User: What surface does this minibinder cover on the calcium-binding protein from Moorena?

Target: MPGESFGNNQLNGNGGNDIINGGNGDDVLNGGSEADTIVSNDGDDLLNGNGGNDILASLGGNNTLTGSSDSEIFNVGDGDDIIFGNGGDDTIFSGEGLDQVFLGTGAAEVFLSTGEGFDTIYNFDLNQATFELGSGLDFGSLDFSDTSQGVEIASNGDLLAVVVGVQASQIDNPNFFI

Starting binder: GEELLFTVPFPAEIFEKLLAHLREIREENPDDSELVVEENSAVLRIGEYRMEIVLDDDGVTFLSAYRR

A model of the two together, with the target as the first chain:
């Protein structure tokens, strides 16, 4: 199992269940096959699960996290992050900042919470995907507003997400919010 | 002692998904790992690593990894 390193590095797990810690700096981390756990701290990092049911976590900076058609757990910290779920039953925690989340087909769960910034969500699967509401939120507190890009989801004036290509009439329904 | 590699916070409701991740690793390494599960925590030992999930009293689930 490859371990952590310092500076701007490329770490590859290849096969097997890997634990990869990029540390600080701008890193490229690849899990490879099977269930991996990939974590980066500060820095602008690229995390690739590549296959298997991975955990991909970044704690700060502007990061790009890429999953597969398997079921991944994504946790990004503050900063403006990009998440490619690539389908599957993913779990997404996007933190603060202006995040872009590309889901795909599957029963993805996207956690919504208050804070600075908001999520822009692409390819939301209206048949299977859901939102989970963070502390202090419930469906009744949500406001849905149609825009030319999609539906804005807000609570008490705090924009939480924009769901691209979706209208309020399609998603203003408690069945999408767990 | 052990060197802490990382700690990542998650909401409380993710405990079971994190546990499933540890179980998958355990199942893929049957001769080289040991998983101990309790009500609000689990520990996977594999090679020189120890992975831990803990749901704390404040409702936060932590995923940590340590290297011997």

Reply: It covers a row of strands bearing target I19, V39, I55, I73, F93 and F111, bordered by polar residues, mainly using its own first strand and helix. All structures and outcomes here are computed, not measured. Each design is compared with the parent sequence, the best so far.

User: Binder I14 touches target F93 and F111, and binder Y49 touches target M1 and I19. Does I14->F with Y49->D make a better binder?

Reply: No, it is predicted to be far poorer. No reliable pose emerges, so contacts cannot explain why.

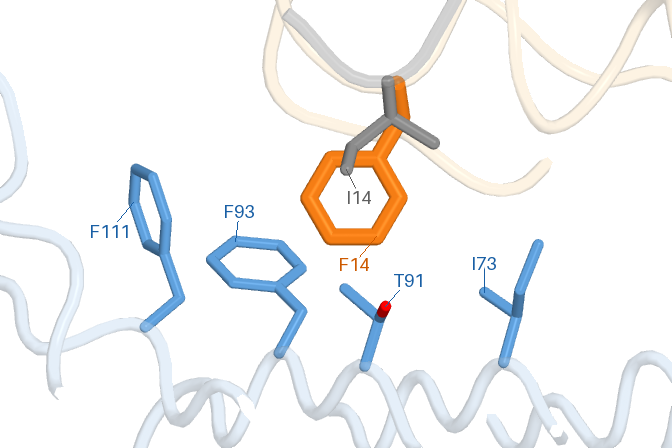
I14->F near target F93 and F111, with old side chains gray, new ones orange and target residues blue. These views use one predicted model apiece and draw its polar contacts as dashes; the description keeps to bonds found in a majority of the models.

User: Would you expect I14->F to help alongside E38->G, in a binder loop without lasting target contact?

Reply: Yes, it should help, and this becomes the parent sequence. F14 keeps target F93 and F111 and adds I73 and T91. The ring plausibly fills this greasy patch better, though G38 may contribute.

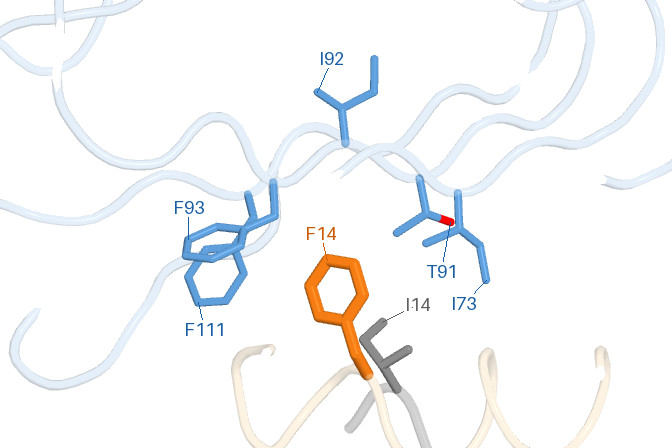
I14->F among target I73, T91, F93 and F111.

User: Binder F10 touches target I73 and N75, while binder E28 hydrogen-bonds to target N17. What follows from F10->Y with E28->Q?

Reply: Predicted binding becomes much weaker, with no dependable pose. Burying tyrosine's hydroxyl could be costly, but neither edit is isolated.

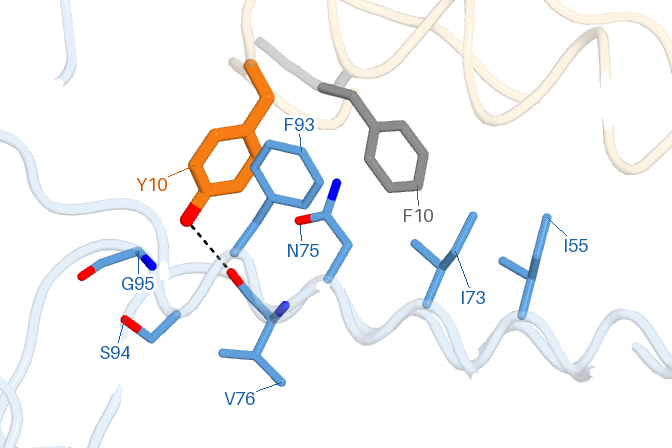
F10->Y near target I73, N75 and F93.

User: Binder P11 rests on target F93 and F111; binder E24 touches target A35 and hydrogen-bonds to N53. Is P11->W with E24->Q an improvement?

Reply: No, it is modelled as far worse, and its placement is uncertain. Tryptophan may disturb the proline-shaped approach to the helix.

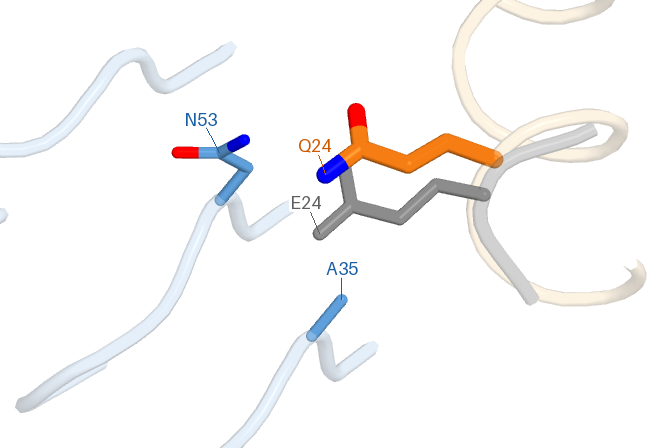
E24->Q beside target A35 and N53.

User: Binder F6 lies across target I19, N21, T37 and V39. Should F6->V help, together with E24->N at target N53?

Reply: No, it should greatly hinder engagement. V6 loses target T37, and N24 only grazes A35 and N53, without the hydrogen bond. Both side chains seem too short.

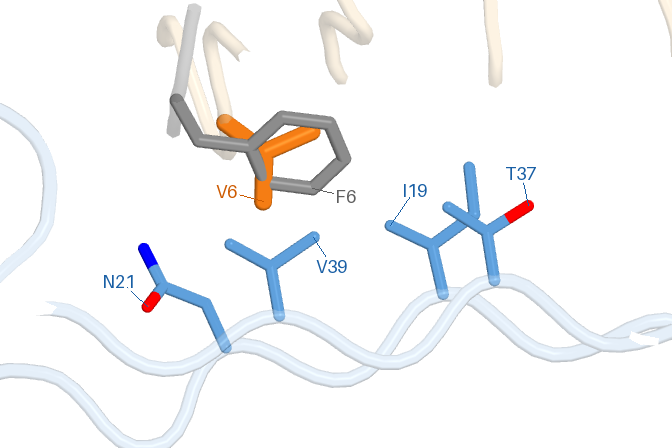
F6->V over target I19, N21, T37 and V39.

User: Binder E13 touches target F111 and the like-charged E132. What does E13->Q do with F14->A in the neighboring greasy patch?

Reply: Computed binding weakens. Q13 keeps its contacts without the repulsion, but A14 retains only target F93. Lost packing probably outweighs any electrostatic relief.

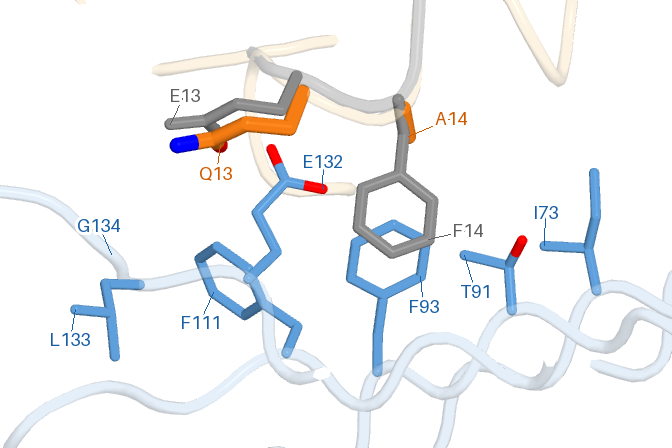
E13->Q and F14->A near target F93, F111 and E132.

User: Is the binder better with P11->I, at target F93 and F111, and E24->H, at target A35 and N53?

Reply: No, the prediction is far poorer and gives no trustworthy pose. Losing proline's rigidity or glutamate's hydrogen bond could each matter.

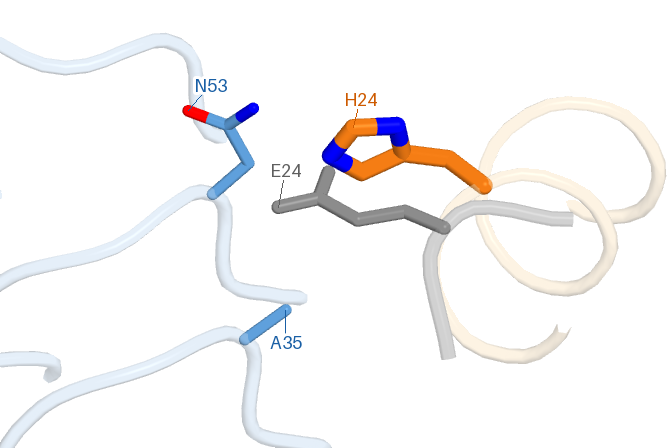
E24->H beside target A35 and N53.

User: Would E13->Q, beside target E132, help when paired with F62->Y, on a binder strand position lacking steady contact?

Reply: Yes, it is expected to, and both edits enter the parent sequence. Q13 still touches target F111 and E132, while Y62 makes no lasting contact. Removing repulsion is the likely benefit, though an indirect effect of Y62 remains possible.

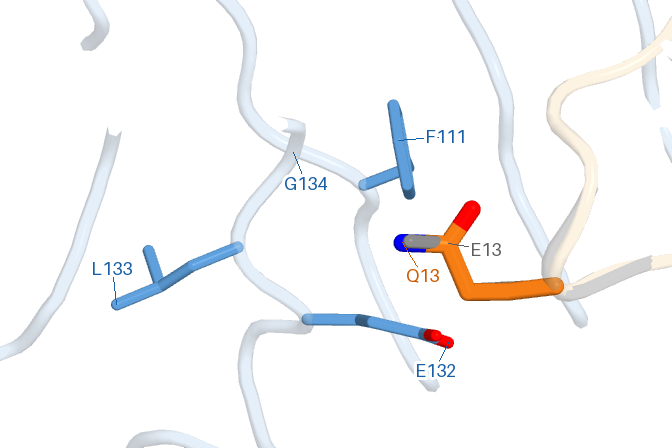
E13->Q beside target F111 and E132.

User: Binder H21 touches target A35, D54 and I55, and hydrogen-bonds to T37 and the backbones of D36 and N53. What comes of H21->V with F6->Y, over target I19 and V39?

Reply: Predicted binding drops sharply. Y6 keeps the same neighbors, but V21 touches only target I55. Valine's side chain cannot hydrogen-bond, so the lost network is the likelier cause.

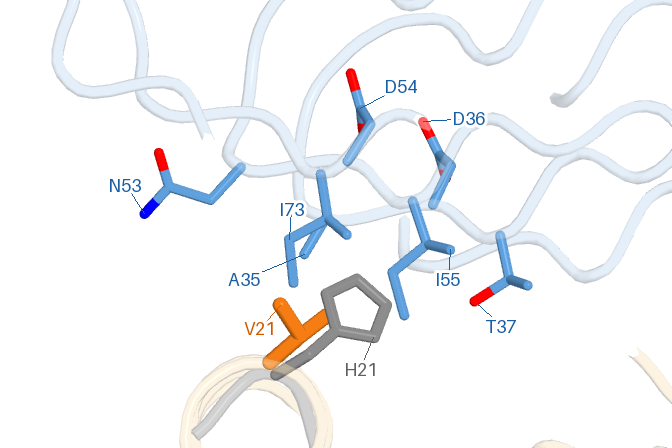
H21->V among target D36, T37, N53 and I55.

User: Binder P11 and F14 share target F93 and F111. Do P11->M and F14->M give a better binder?

Reply: No, a poorer one is predicted. Both methionines keep their predecessors' contacts, though binder Q13 loses target E132 and binder L18 loses target I55. Flexible chains may fit less snugly than rings.

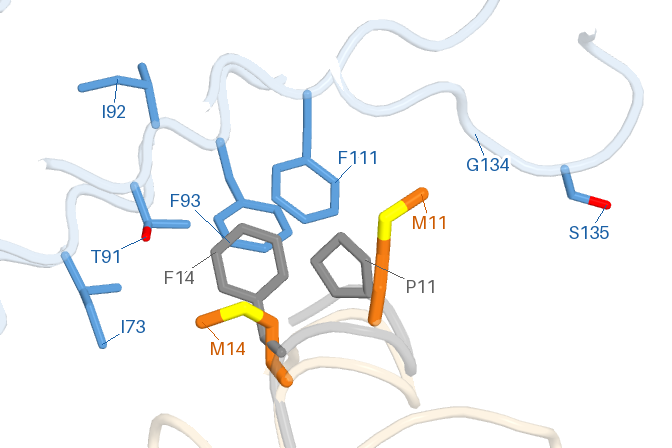
P11->M and F14->M against target F93 and F111.

User: Binder G1 has no stable contact, and binder L5 makes a backbone hydrogen bond to target N21. Would G1->S with L5->I help?

Reply: No, modelled engagement seems unaffected, so the parent sequence stays. S1 remains free, and I5 keeps the bond and packs against N21. A backbone bond presumably tolerates similar side chains.

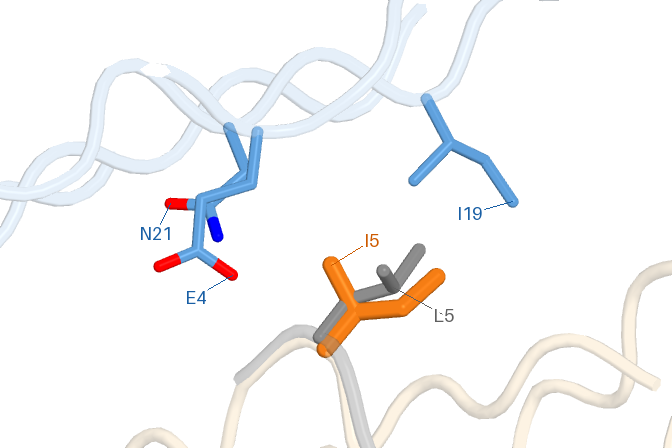
L5->I beside target I19 and N21.

User: What is the consequence of P11->F, at target F93 and F111, with E28->Q, which replaces an acid bonded to target N17 and near target E34?

Reply: Binding is computed to be much weaker. Yet F11 adds target G134, and Q28 keeps its bond without the repulsion. Binder L18 loses target I55, but the contacts hardly explain so large a fall.

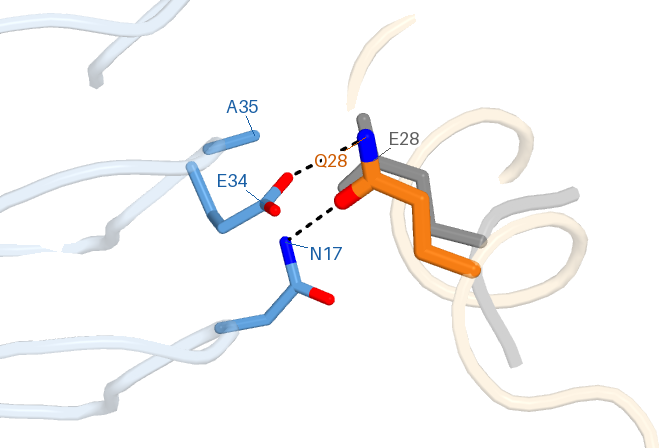
E28->Q near target N17 and E34.

User: The binder's own E34 has no steady contact, and its Y49 now touches just target I19. Is E34->S with Y49->D better?

Reply: Yes, it is predicted to be better and becomes the parent sequence. S34 makes no lasting contact, D49 still touches I19, and binder R67 gains a hydrogen bond to the I19 backbone. Aspartate might help orient that arginine. I14->F and Y49->D fare badly on the starting sequence, so context apparently matters.

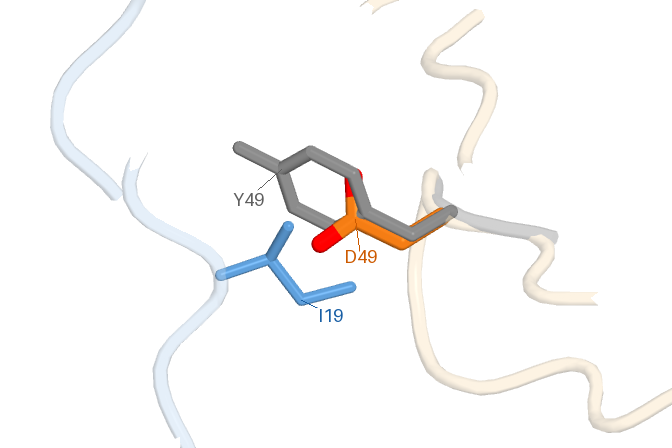
Y49->D beside target I19.

User: Would E28->Q, at target N17, help alongside I46->L, at a binder strand position with no steady contact?

Reply: No, the predictions are about level, and neither edit is kept. Q28 preserves the hydrogen bond, and L46 just brushes N17. This apparent tolerance points toward F10->Y and P11->F as the trouble in the earlier pairings.

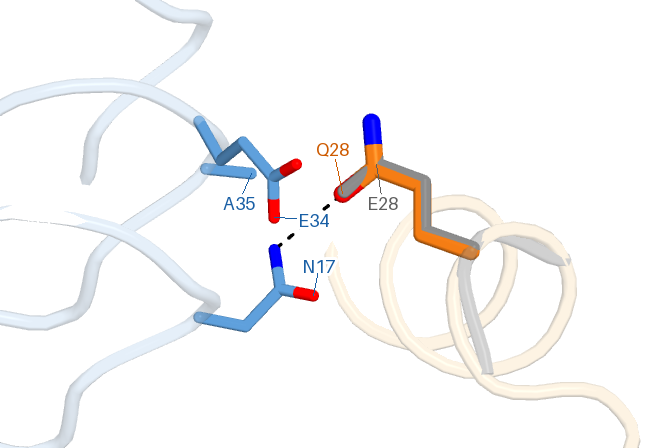
E28->Q beside target N17, E34 and A35.

User: Binder F14 spans target I73, T91, F93 and F111, while binder A65 skims target I19. What do F14->Y and A65->L do?

Reply: Expected binding weakens. L65 packs against I19, but Y14 loses F111, and binder L5 loses its backbone bond to target N21. The hydroxyl may suit the greasy patch poorly, or leucine may displace the first strand.

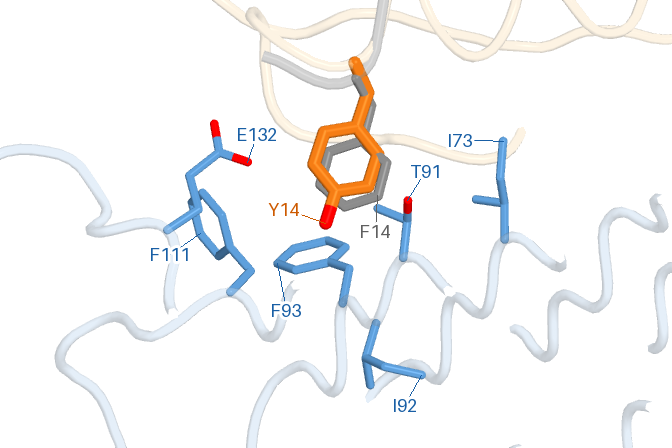
F14->Y among target I73, T91, F93 and F111.

User: Binder F10 touches target N75, and binder L18 touches target I55. Is F10->E with L18->A a better binder?

Reply: No, it is predicted to be far poorer, with no credible pose. Both edits remove hydrophobic bulk that may support the binder's fold as well as the interface.

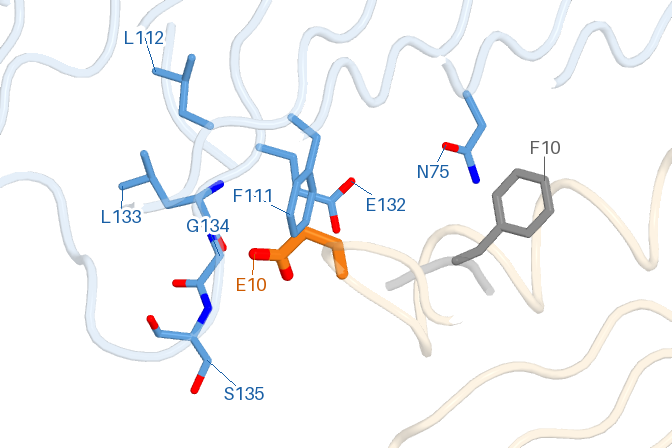
F10->E laid onto the earlier design's pose, with target N75, F111 and E132.

User: Binder V8 sits on target V39, A57 and L59. Would V8->E help, with L5->V at the backbone bond to target N21?

Reply: No, it should hinder engagement severely, and no pose is convincing. A charge against three nonpolar side chains is the likelier problem.

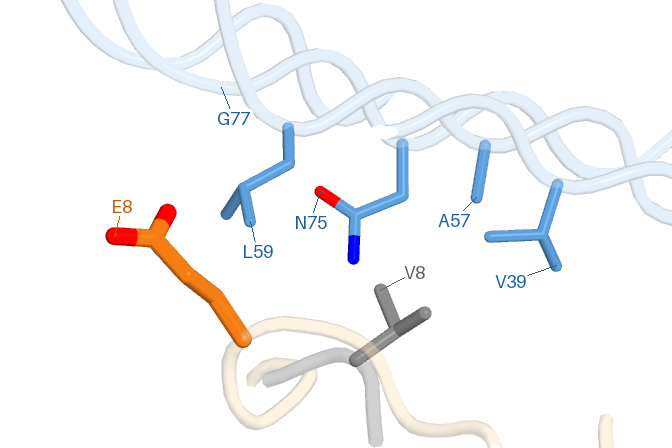
V8->E near target V39, A57 and L59.

User: Binder F6 and M51 both touch target I19 and T37. What results from F6->M with M51->Q?

Reply: Predicted binding becomes far weaker, without a reliable pose. Losing a ring and adding a polar amide probably spoils their shared packing.

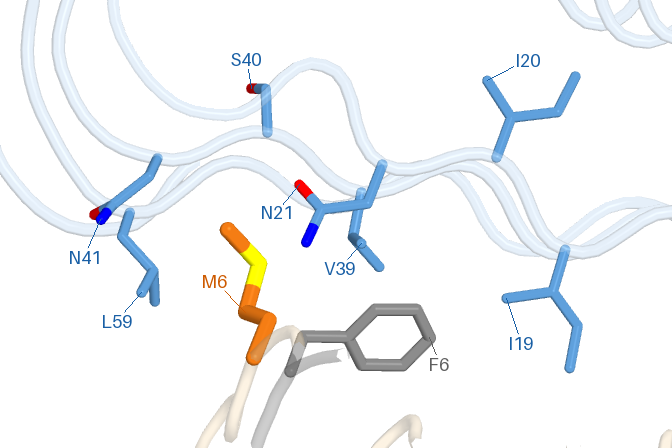
F6->M near target I19, N21 and V39.

User: Which design is best overall?

Reply: The one carrying E13->Q, I14->F, E34->S, E38->G, Y49->D and F62->Y. It is predicted to bind far better than the start, with a confidently modelled interface.

Final binder: GEELLFTVPFPAQFFEKLLAHLREIREENPDDSSLVVGENSAVLRIGEDRMEIVLDDDGVTYLSAYRR

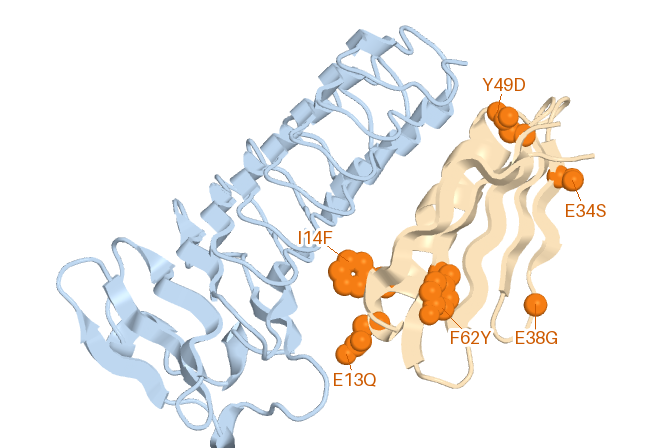
The final complex, with the target pale blue, the binder pale orange and changed side chains as orange spheres.

User: What does this target want from a binder?

Reply: The predictions favor hydrophobic packing along its strands: binder F6 and M51 over target I19 and T37, binder V8 on target V39, A57 and L59, and binder L18 on target I55. At target F93 and F111, they favor proline at binder position 11 and phenylalanine at 14, with binder F10 kept nearby.

Among polar contacts, they favor keeping binder H21's hydrogen bonds around target T37, binder E24's bond to target N53, and neutral binder Q13 beside target E132. The best design also retains backbone bonds from binder L5 and P9 to target N21 and N75, and a salt bridge from binder K17 to target E109.

Because edits come in pairs, these preferences are inferences. The predictions argue against replacing binder P11 or H21, shrinking F6 or F14, adding hydroxyls to F10 or F14, and putting charge at binder positions 8 or 10.